Q: What is the target, and where does the binder sit?

A: It is a C-type lectin domain-containing protein from Archelosauria. The modelled site comprises a largely hydrophobic helix near the start of the chain and neighbouring strands and loops.

Q: The target sequence is: MYCASVFSLVWIFINGNSAGEKTFQANGSEGDFETSKATCSQAGGLLASPRNSAENTAIHQIVVRHNKKAFIGINDIQTEGTFKYLSGEAIRYSNWAAGEPNNGGGTEDCVEIYPDGRWNDRSCNEKRLIICEF

The starting design, a three-helix minibinder of 67 residues, is: NALMEFLKAVAQSPSYVRRFRYLVRRHLEFVRERLRRRRASGASSAEIEADEAEIQLLEDILRYLAN

Here is the predicted structure of the unmutated complex.
């Protein structure tokens, strides 16, 4: 039996970067934070959100391959100064660059991952590589 | 068929089974939620039946990989 969605899962499995059970993938496009969330949701996944160093490394490899910064699914939009996953759970793992986060939770409440694998706080309106987790 | 050959290859490795089952489970949750919304909004019978068939296929895949 042919099913387009199952073939998409096979393709993601074969071509994505994995850490534990998660698979991370970029489609090459860029968007602001809201566009990035919507793009991943429409694909049946979520915006990539590293929960440990292995997951951060898998995402980092995609950032390096594309040579583009990417948003991750972590922000302090709901509660200034408290970084949370999209689920609302507070983060436990972090990989902040030296001196980061430095904005203190103003309008730059989103988080990006750099080609060196470190995190920086940034305006949610910037356009960044879209990386999804599945 | 190509899907069954893929699943046989996955089944040879416990790590591949864990990874693909996880991917299938996440997609199954997505389709189940889409079906719930479609039923609530009065979607066409064709859309509902397609989601039901996809759920059955995903569940069959999980059963195959569980054994």
């Amino acid at each position: 039996m042919y099913c387009a969605s199952v073939f998409s899962l096979v393709w993601i499995f074969i071509n994505g970067n994995s850490a534990g059970e998660k698979t991370f993938q970029a489609n090459g496009s860029e968007g602001d934070f809201e566009t990035s969330k919507a793009t991943c949701s429409q694909a049946g996944g979520l915006l990539a959100s590293p929960r440990n160093s292995a997951e951060n490394t898998a995402i980092h490899q995609i950032v390096v391959r594309h040579n583009k910064k990417a948003f991750i699914g972590i922000n302090d939009i709901q509660t200034e100064g408290t970084f949370k996953y999209l689920s609302g759970e507070a983060i436990r793992y972090s990989n902040w660059a030296a001196g980061e986060p430095n904005n203190g939770g103003g309008t730059e409440d989103c988080v990006e991952i750099y080609p060196d694998g470190r995190w920086n706080d940034r305006s949610c309106n910037e356009k960044r590589l879209i990386i999804c987790e599945f | 068929n190509a899907l069954m050959e893929f699943l046989k290859a996955v089944a040879q490795s416990p790590s591949y089974v864990r990874r693909f089952r996880y991917l299938v489970r996440r997609h199954l949750e997505f389709v189940r939620e889409r079906l719930r919304r479609r039923r609530a909004s009065g979607a066409s019978s064709a859309e509902i039946e397609a989601d039901e068939a996809e759920i059955q296929l995903l569940e069959d895949i999980l059963r195959y990989l569980a054994n």

What kind of evidence is there?

A: All structures and binding outcomes here are computational predictions, not experimental measurements.

Q: What does the binder mutation Tyr22His do to complex formation?

A: It is predicted to favour it strongly, and this design becomes the running best. On helix 2, tyrosine lies against target Glu21 and Phe134, while histidine keeps only Glu21. Binder Arg19 gains hydrogen bonds to target Thr23 and the Phe13 backbone, so the smaller ring may let that arginine settle.

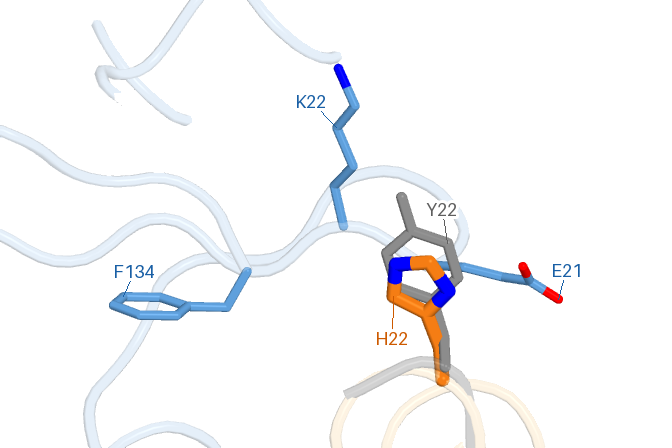
Tyr22His, with the old side chain gray, the new one orange, and target Glu21, Lys22 and Phe134 blue. Each close-up shows one of several predicted models, with close polar atoms joined by dashes; a bond that most other predictions lack is treated as absent in the text.

Q: Does Arg19His with Glu54Thr outperform the running best?

A: No, it is predicted to underperform badly. His19 hydrogen-bonds to target Ser18 and Thr23 but lacks arginine's bond to the Phe13 backbone. On helix 3, Thr54 meets target Cys3, whereas glutamate grazes Ser5 and Val6. Arginine's reach may matter, though either mutation could be responsible.

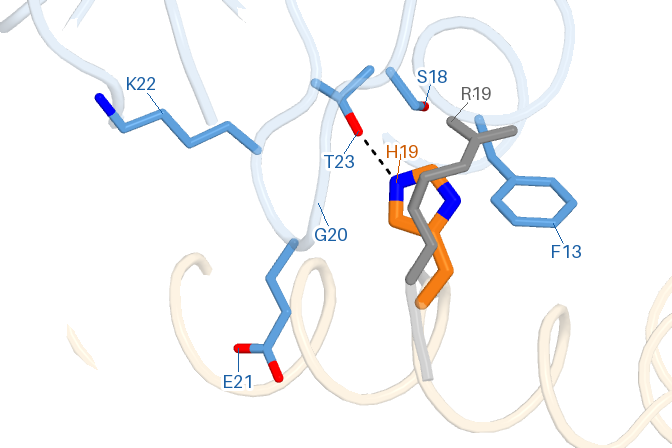
Arg19His beside target Phe13, Ser18 and Thr23.

Q: Were the binder to carry Tyr16Asp and His27Arg, how would it fare?

A: Better, by prediction, and both are carried forward. These helix 2 positions keep their partners, 16 against target Phe13 and 27 against target Leu9. The contacts do not explain the gain or show which mutation supplies it.

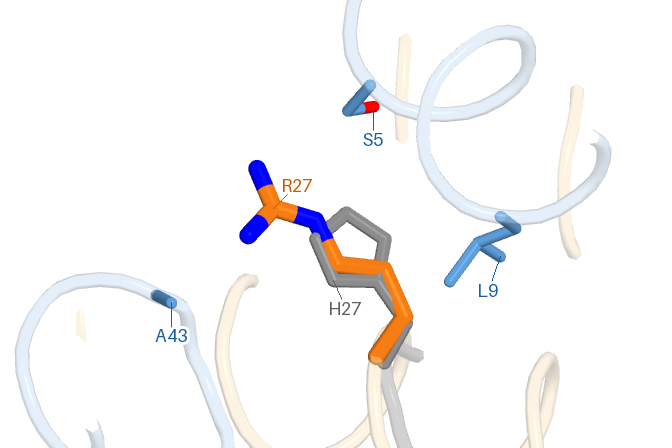
His27Arg beside target Ser5, Leu9 and Ala43.

Q: What is predicted for Phe20Trp with Leu23Met?

A: Complex formation is strongly disfavoured. In the running best, Phe20 on helix 2 covers target Leu9, Val10 and Phe13, while Leu23 nestles among target Ile12, Phe13 and Phe134. The variant cannot be placed reliably. Both replacements are hydrophobic, which suggests that shape matters too.

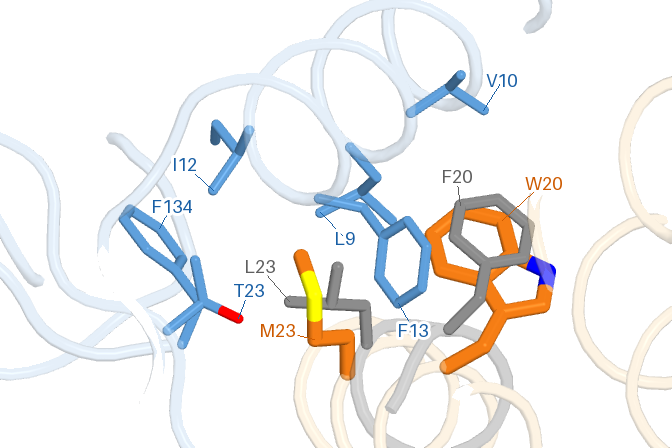
Phe20Trp and Leu23Met with target Leu9, Ile12, Phe13 and Phe134.

Q: Does Phe6Val with Leu23Gln beat the running best?

A: No, its predicted binding is far worse, with no dependable arrangement on the target. Phe6 on binder helix 1 normally touches target Val10, Phe13 and Ile14. Shrinking it while putting a polar amide at 23 plausibly weakens the hydrophobic packing around target Phe13.

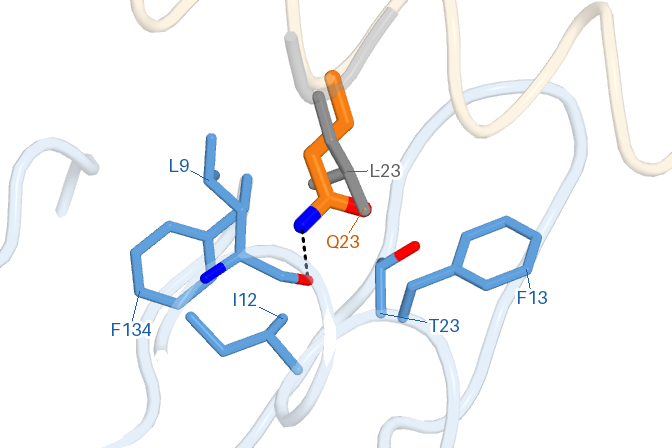
Leu23Gln with target Ile12, Phe13 and Phe134.

Q: How would Gln12Arg fare?

A: Likely on par with the running best, and it is not kept. Neither side chain at this helix 1 position makes lasting contact with the target.

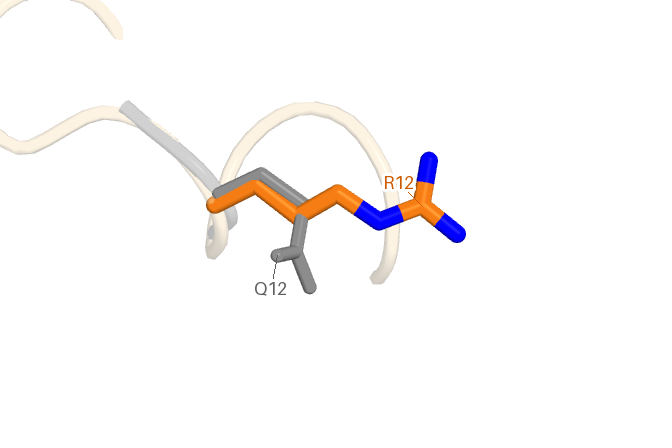
Gln12Arg, with no target residue close enough to draw.

Q: How does Lys8Arg affect complex formation?

A: It is predicted to leave it about the same, so lysine stays. This helix 1 swap preserves the charge, and neither residue steadily engages the target. Binder Leu3 loses its contact with target Tyr2 at no apparent cost.

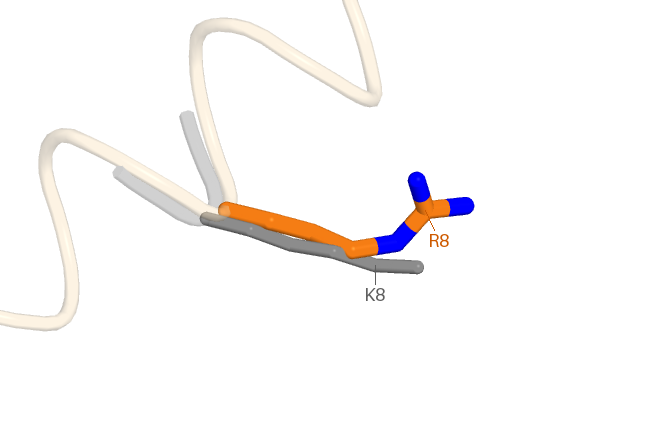
Lys8Arg, with no target residue nearby.

Q: Does Phe20Val with Val24Tyr outperform the running best?

A: No, it is expected to fall far short, and its placement is uncertain. Valine removes the ring covering target Leu9, Val10 and Phe13, while tyrosine adds bulk where binder Val24 only brushes target Leu9. A ring one turn along apparently cannot substitute, or brings problems of its own.

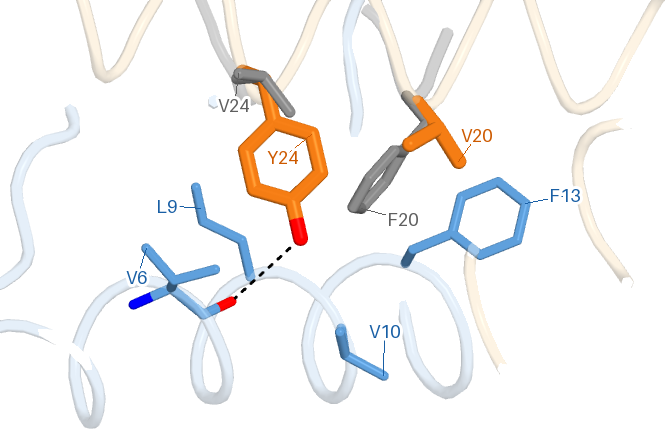
Phe20Val and Val24Tyr with target Val6, Leu9, Val10 and Phe13.

Q: Suppose the binder carries Asp16Leu and Arg26Phe. How does it fare?

A: Likely far worse. Position 16 still touches target Phe13. On helix 2, Phe26 lies against target Gly45, Leu46 and Phe134, whereas arginine only skims Phe134. However, binder Val10 loses target Phe13, and binder Arg19 loses its bond to target Thr23. The new packing may come at the expense of the old.

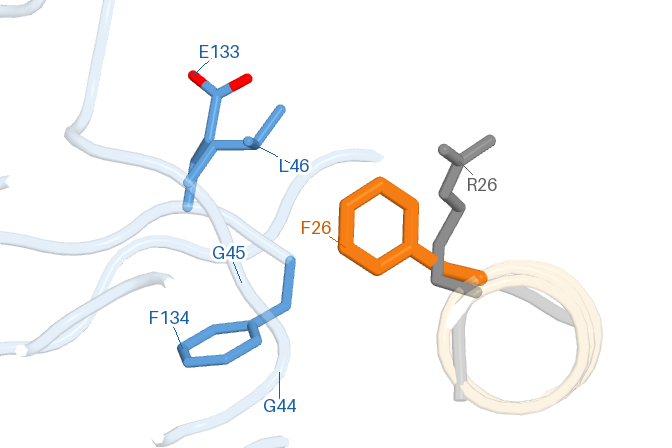
Arg26Phe beside target Gly45, Leu46 and Phe134.

Q: What is the prediction for Phe30Leu with Glu54Ile?

A: Complex formation is predicted to be strongly disfavoured. In the running best, Phe30 on helix 2 rests on target Gly44, and Glu54 touches target Cys3 and hydrogen-bonds to Ser5. A flat ring may suit the glycine surface, but without a reliable modelled complex the cause stays open.

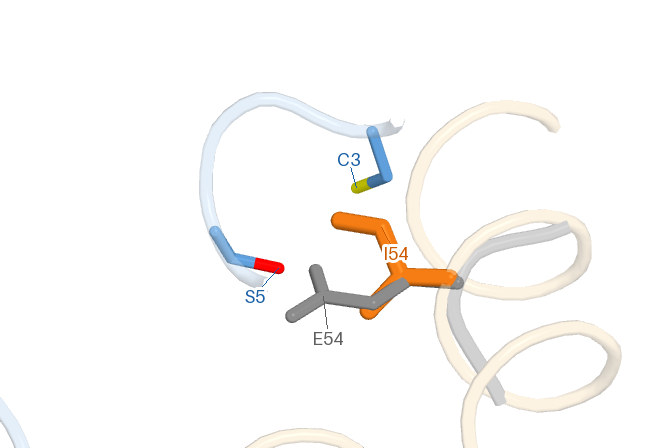
Glu54Ile overlaid on the earlier design's pose, with target Cys3 and Ser5.

Q: Does Leu23Tyr improve on the running best?

A: No, it is predicted to do far worse, with no trustworthy placement. The space leucine fills among target Ile12, Phe13 and Phe134 probably cannot accommodate a large ring with a polar tip.

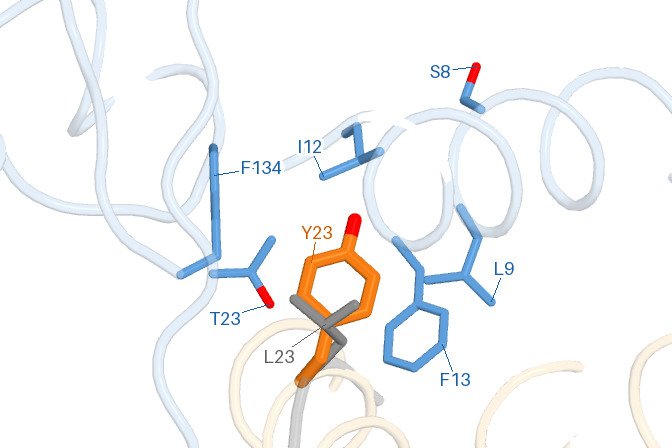
Leu23Tyr with target Leu9, Ile12, Phe13 and Phe134.

Q: Were it to carry Glu49Ala, how would it compare?

A: Likely on par, so the running best stands. Neither residue at this helix 3 position holds a target contact. Binder Leu3 again lets go of target Tyr2.

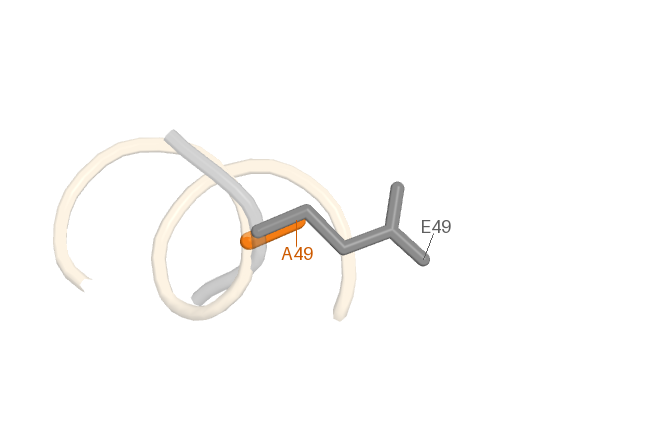
Glu49Ala, with no target residue in range.

Q: What do Asp16Met and Leu23Val do to complex formation?

A: They are predicted to disfavour it strongly. Met16 still meets target Phe13, but Val23 touches target Leu9 and Phe134, giving up Ile12 and Phe13. Target Phe13 also loses its contact with binder Val10 and its backbone bond to binder Arg19. A new salt bridge from binder Arg26 to target Glu133 does not compensate. Valine may be too short, though its effect is not isolated.

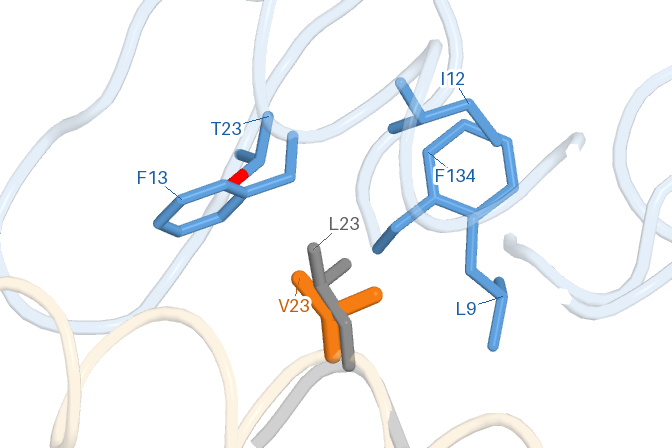
Leu23Val with target Leu9, Ile12, Phe13 and Phe134.

Q: Does Leu23Ala outperform the running best?

A: No, computed binding is far poorer, and no clear docking emerges. A methyl group presumably leaves a gap beside target Ile12, Phe13 and Phe134. Since tyrosine alone also fares badly, leucine's size and shape seem to matter.

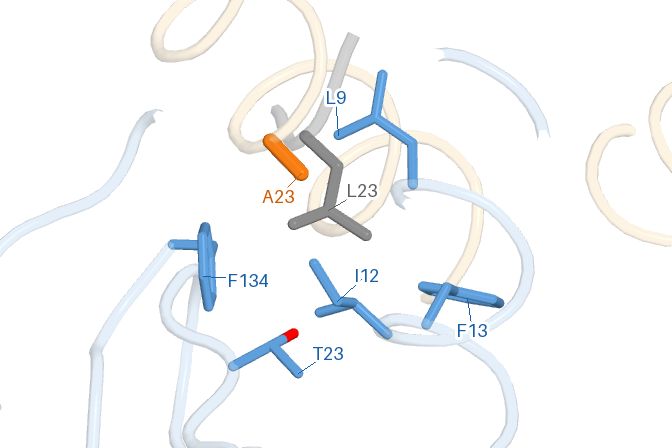
Leu23Ala with target Ile12, Phe13 and Phe134.

Q: How would a design with Arg26Ile fare?

A: Likely about the same, and arginine stays. Isoleucine sits against target Phe134, which arginine hardly reaches, but extra hydrophobic contact here brings no evident benefit.

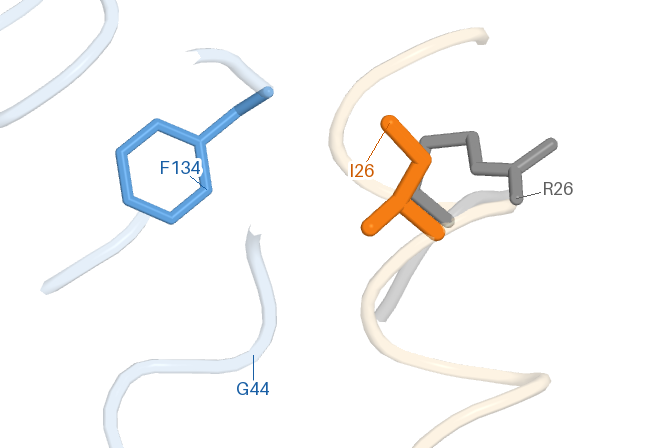
Arg26Ile beside target Gly44 and Phe134.

Q: What is expected from Leu3Tyr with Arg19Ala?

A: Complex formation is predicted to suffer greatly, and the binder's position is unresolved. Leu3 on helix 1 normally touches target Tyr2 and Val6, with a backbone hydrogen bond to Tyr2. Arg19 lies along target Phe13, Ser18 and Glu21, and alanine cannot reproduce its bonds to Thr23 and the Phe13 backbone. That loss is a plausible cause, but the bulkier residue at 3 may contribute.

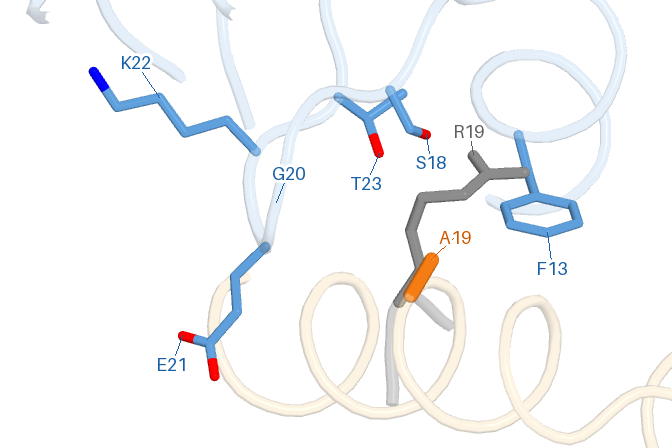
Arg19Ala with target Phe13, Ser18, Glu21 and Thr23.

Q: Does Glu49Ala with Glu54Leu outperform the running best?

A: Yes, it is predicted to bind better, and both are kept. Position 49 still has no steady target partner. Leu54 rests against target Ser5, giving up glutamate's Cys3 contact and Ser5 hydrogen bond. Binder Arg27 now hydrogen-bonds to target Ser8 and to both the side chain and backbone of Ser5. Because Glu49Ala alone changes little, Glu54Leu is the likelier contributor, perhaps by freeing that serine for the arginine.

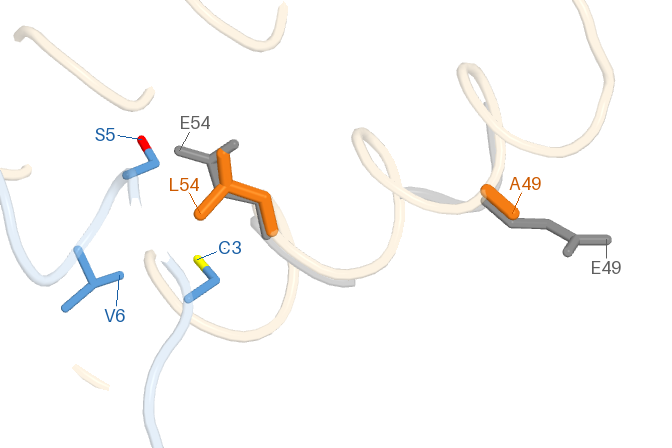
Glu54Leu and Glu49Ala, with target Cys3, Ser5 and Val6.

Q: Which design is best overall?

A: The one carrying Tyr16Asp, Tyr22His, His27Arg, Glu49Ala and Glu54Leu. It is predicted to bind far better than the start, with a confidently modelled interface.

Its sequence is: NALMEFLKAVAQSPSDVRRFRHLVRRRLEFVRERLRRRRASGASSAEIAADEALIQLLEDILRYLAN

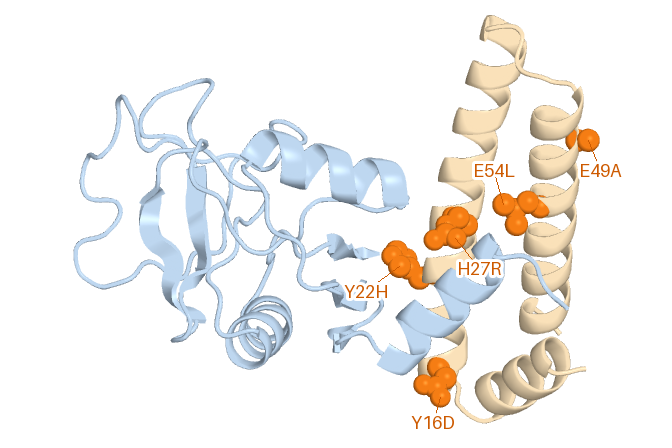
The final complex, with the target pale blue, the binder pale orange and the mutated side chains as orange spheres.

Q: What does this target want from a binder?

A: The predictions favour a closely fitted hydrophobic centre, with binder Phe6, Phe20 and Leu23 around target Phe13. The evidence is most direct for leucine at 23. Binder Leu3, Leu57 and Ile61 cover target Val6, and binder Phe30 lies over target Gly44.

Around that centre, they favour long hydrogen-bond donors: binder Arg19 reaching target Thr23 and the Phe13 backbone, and binder Arg27 reaching target Ser5 and Ser8. Histidine at binder position 22 and leucine at 54 appear to support those bonds.

The mutations tried alone at binder positions 8, 12, 26 and 49 make little difference. The predictions argue against resizing Leu23 and, from paired mutations only, against replacing Arg19 or the interface phenylalanines, or adding peripheral contacts while losing central ones.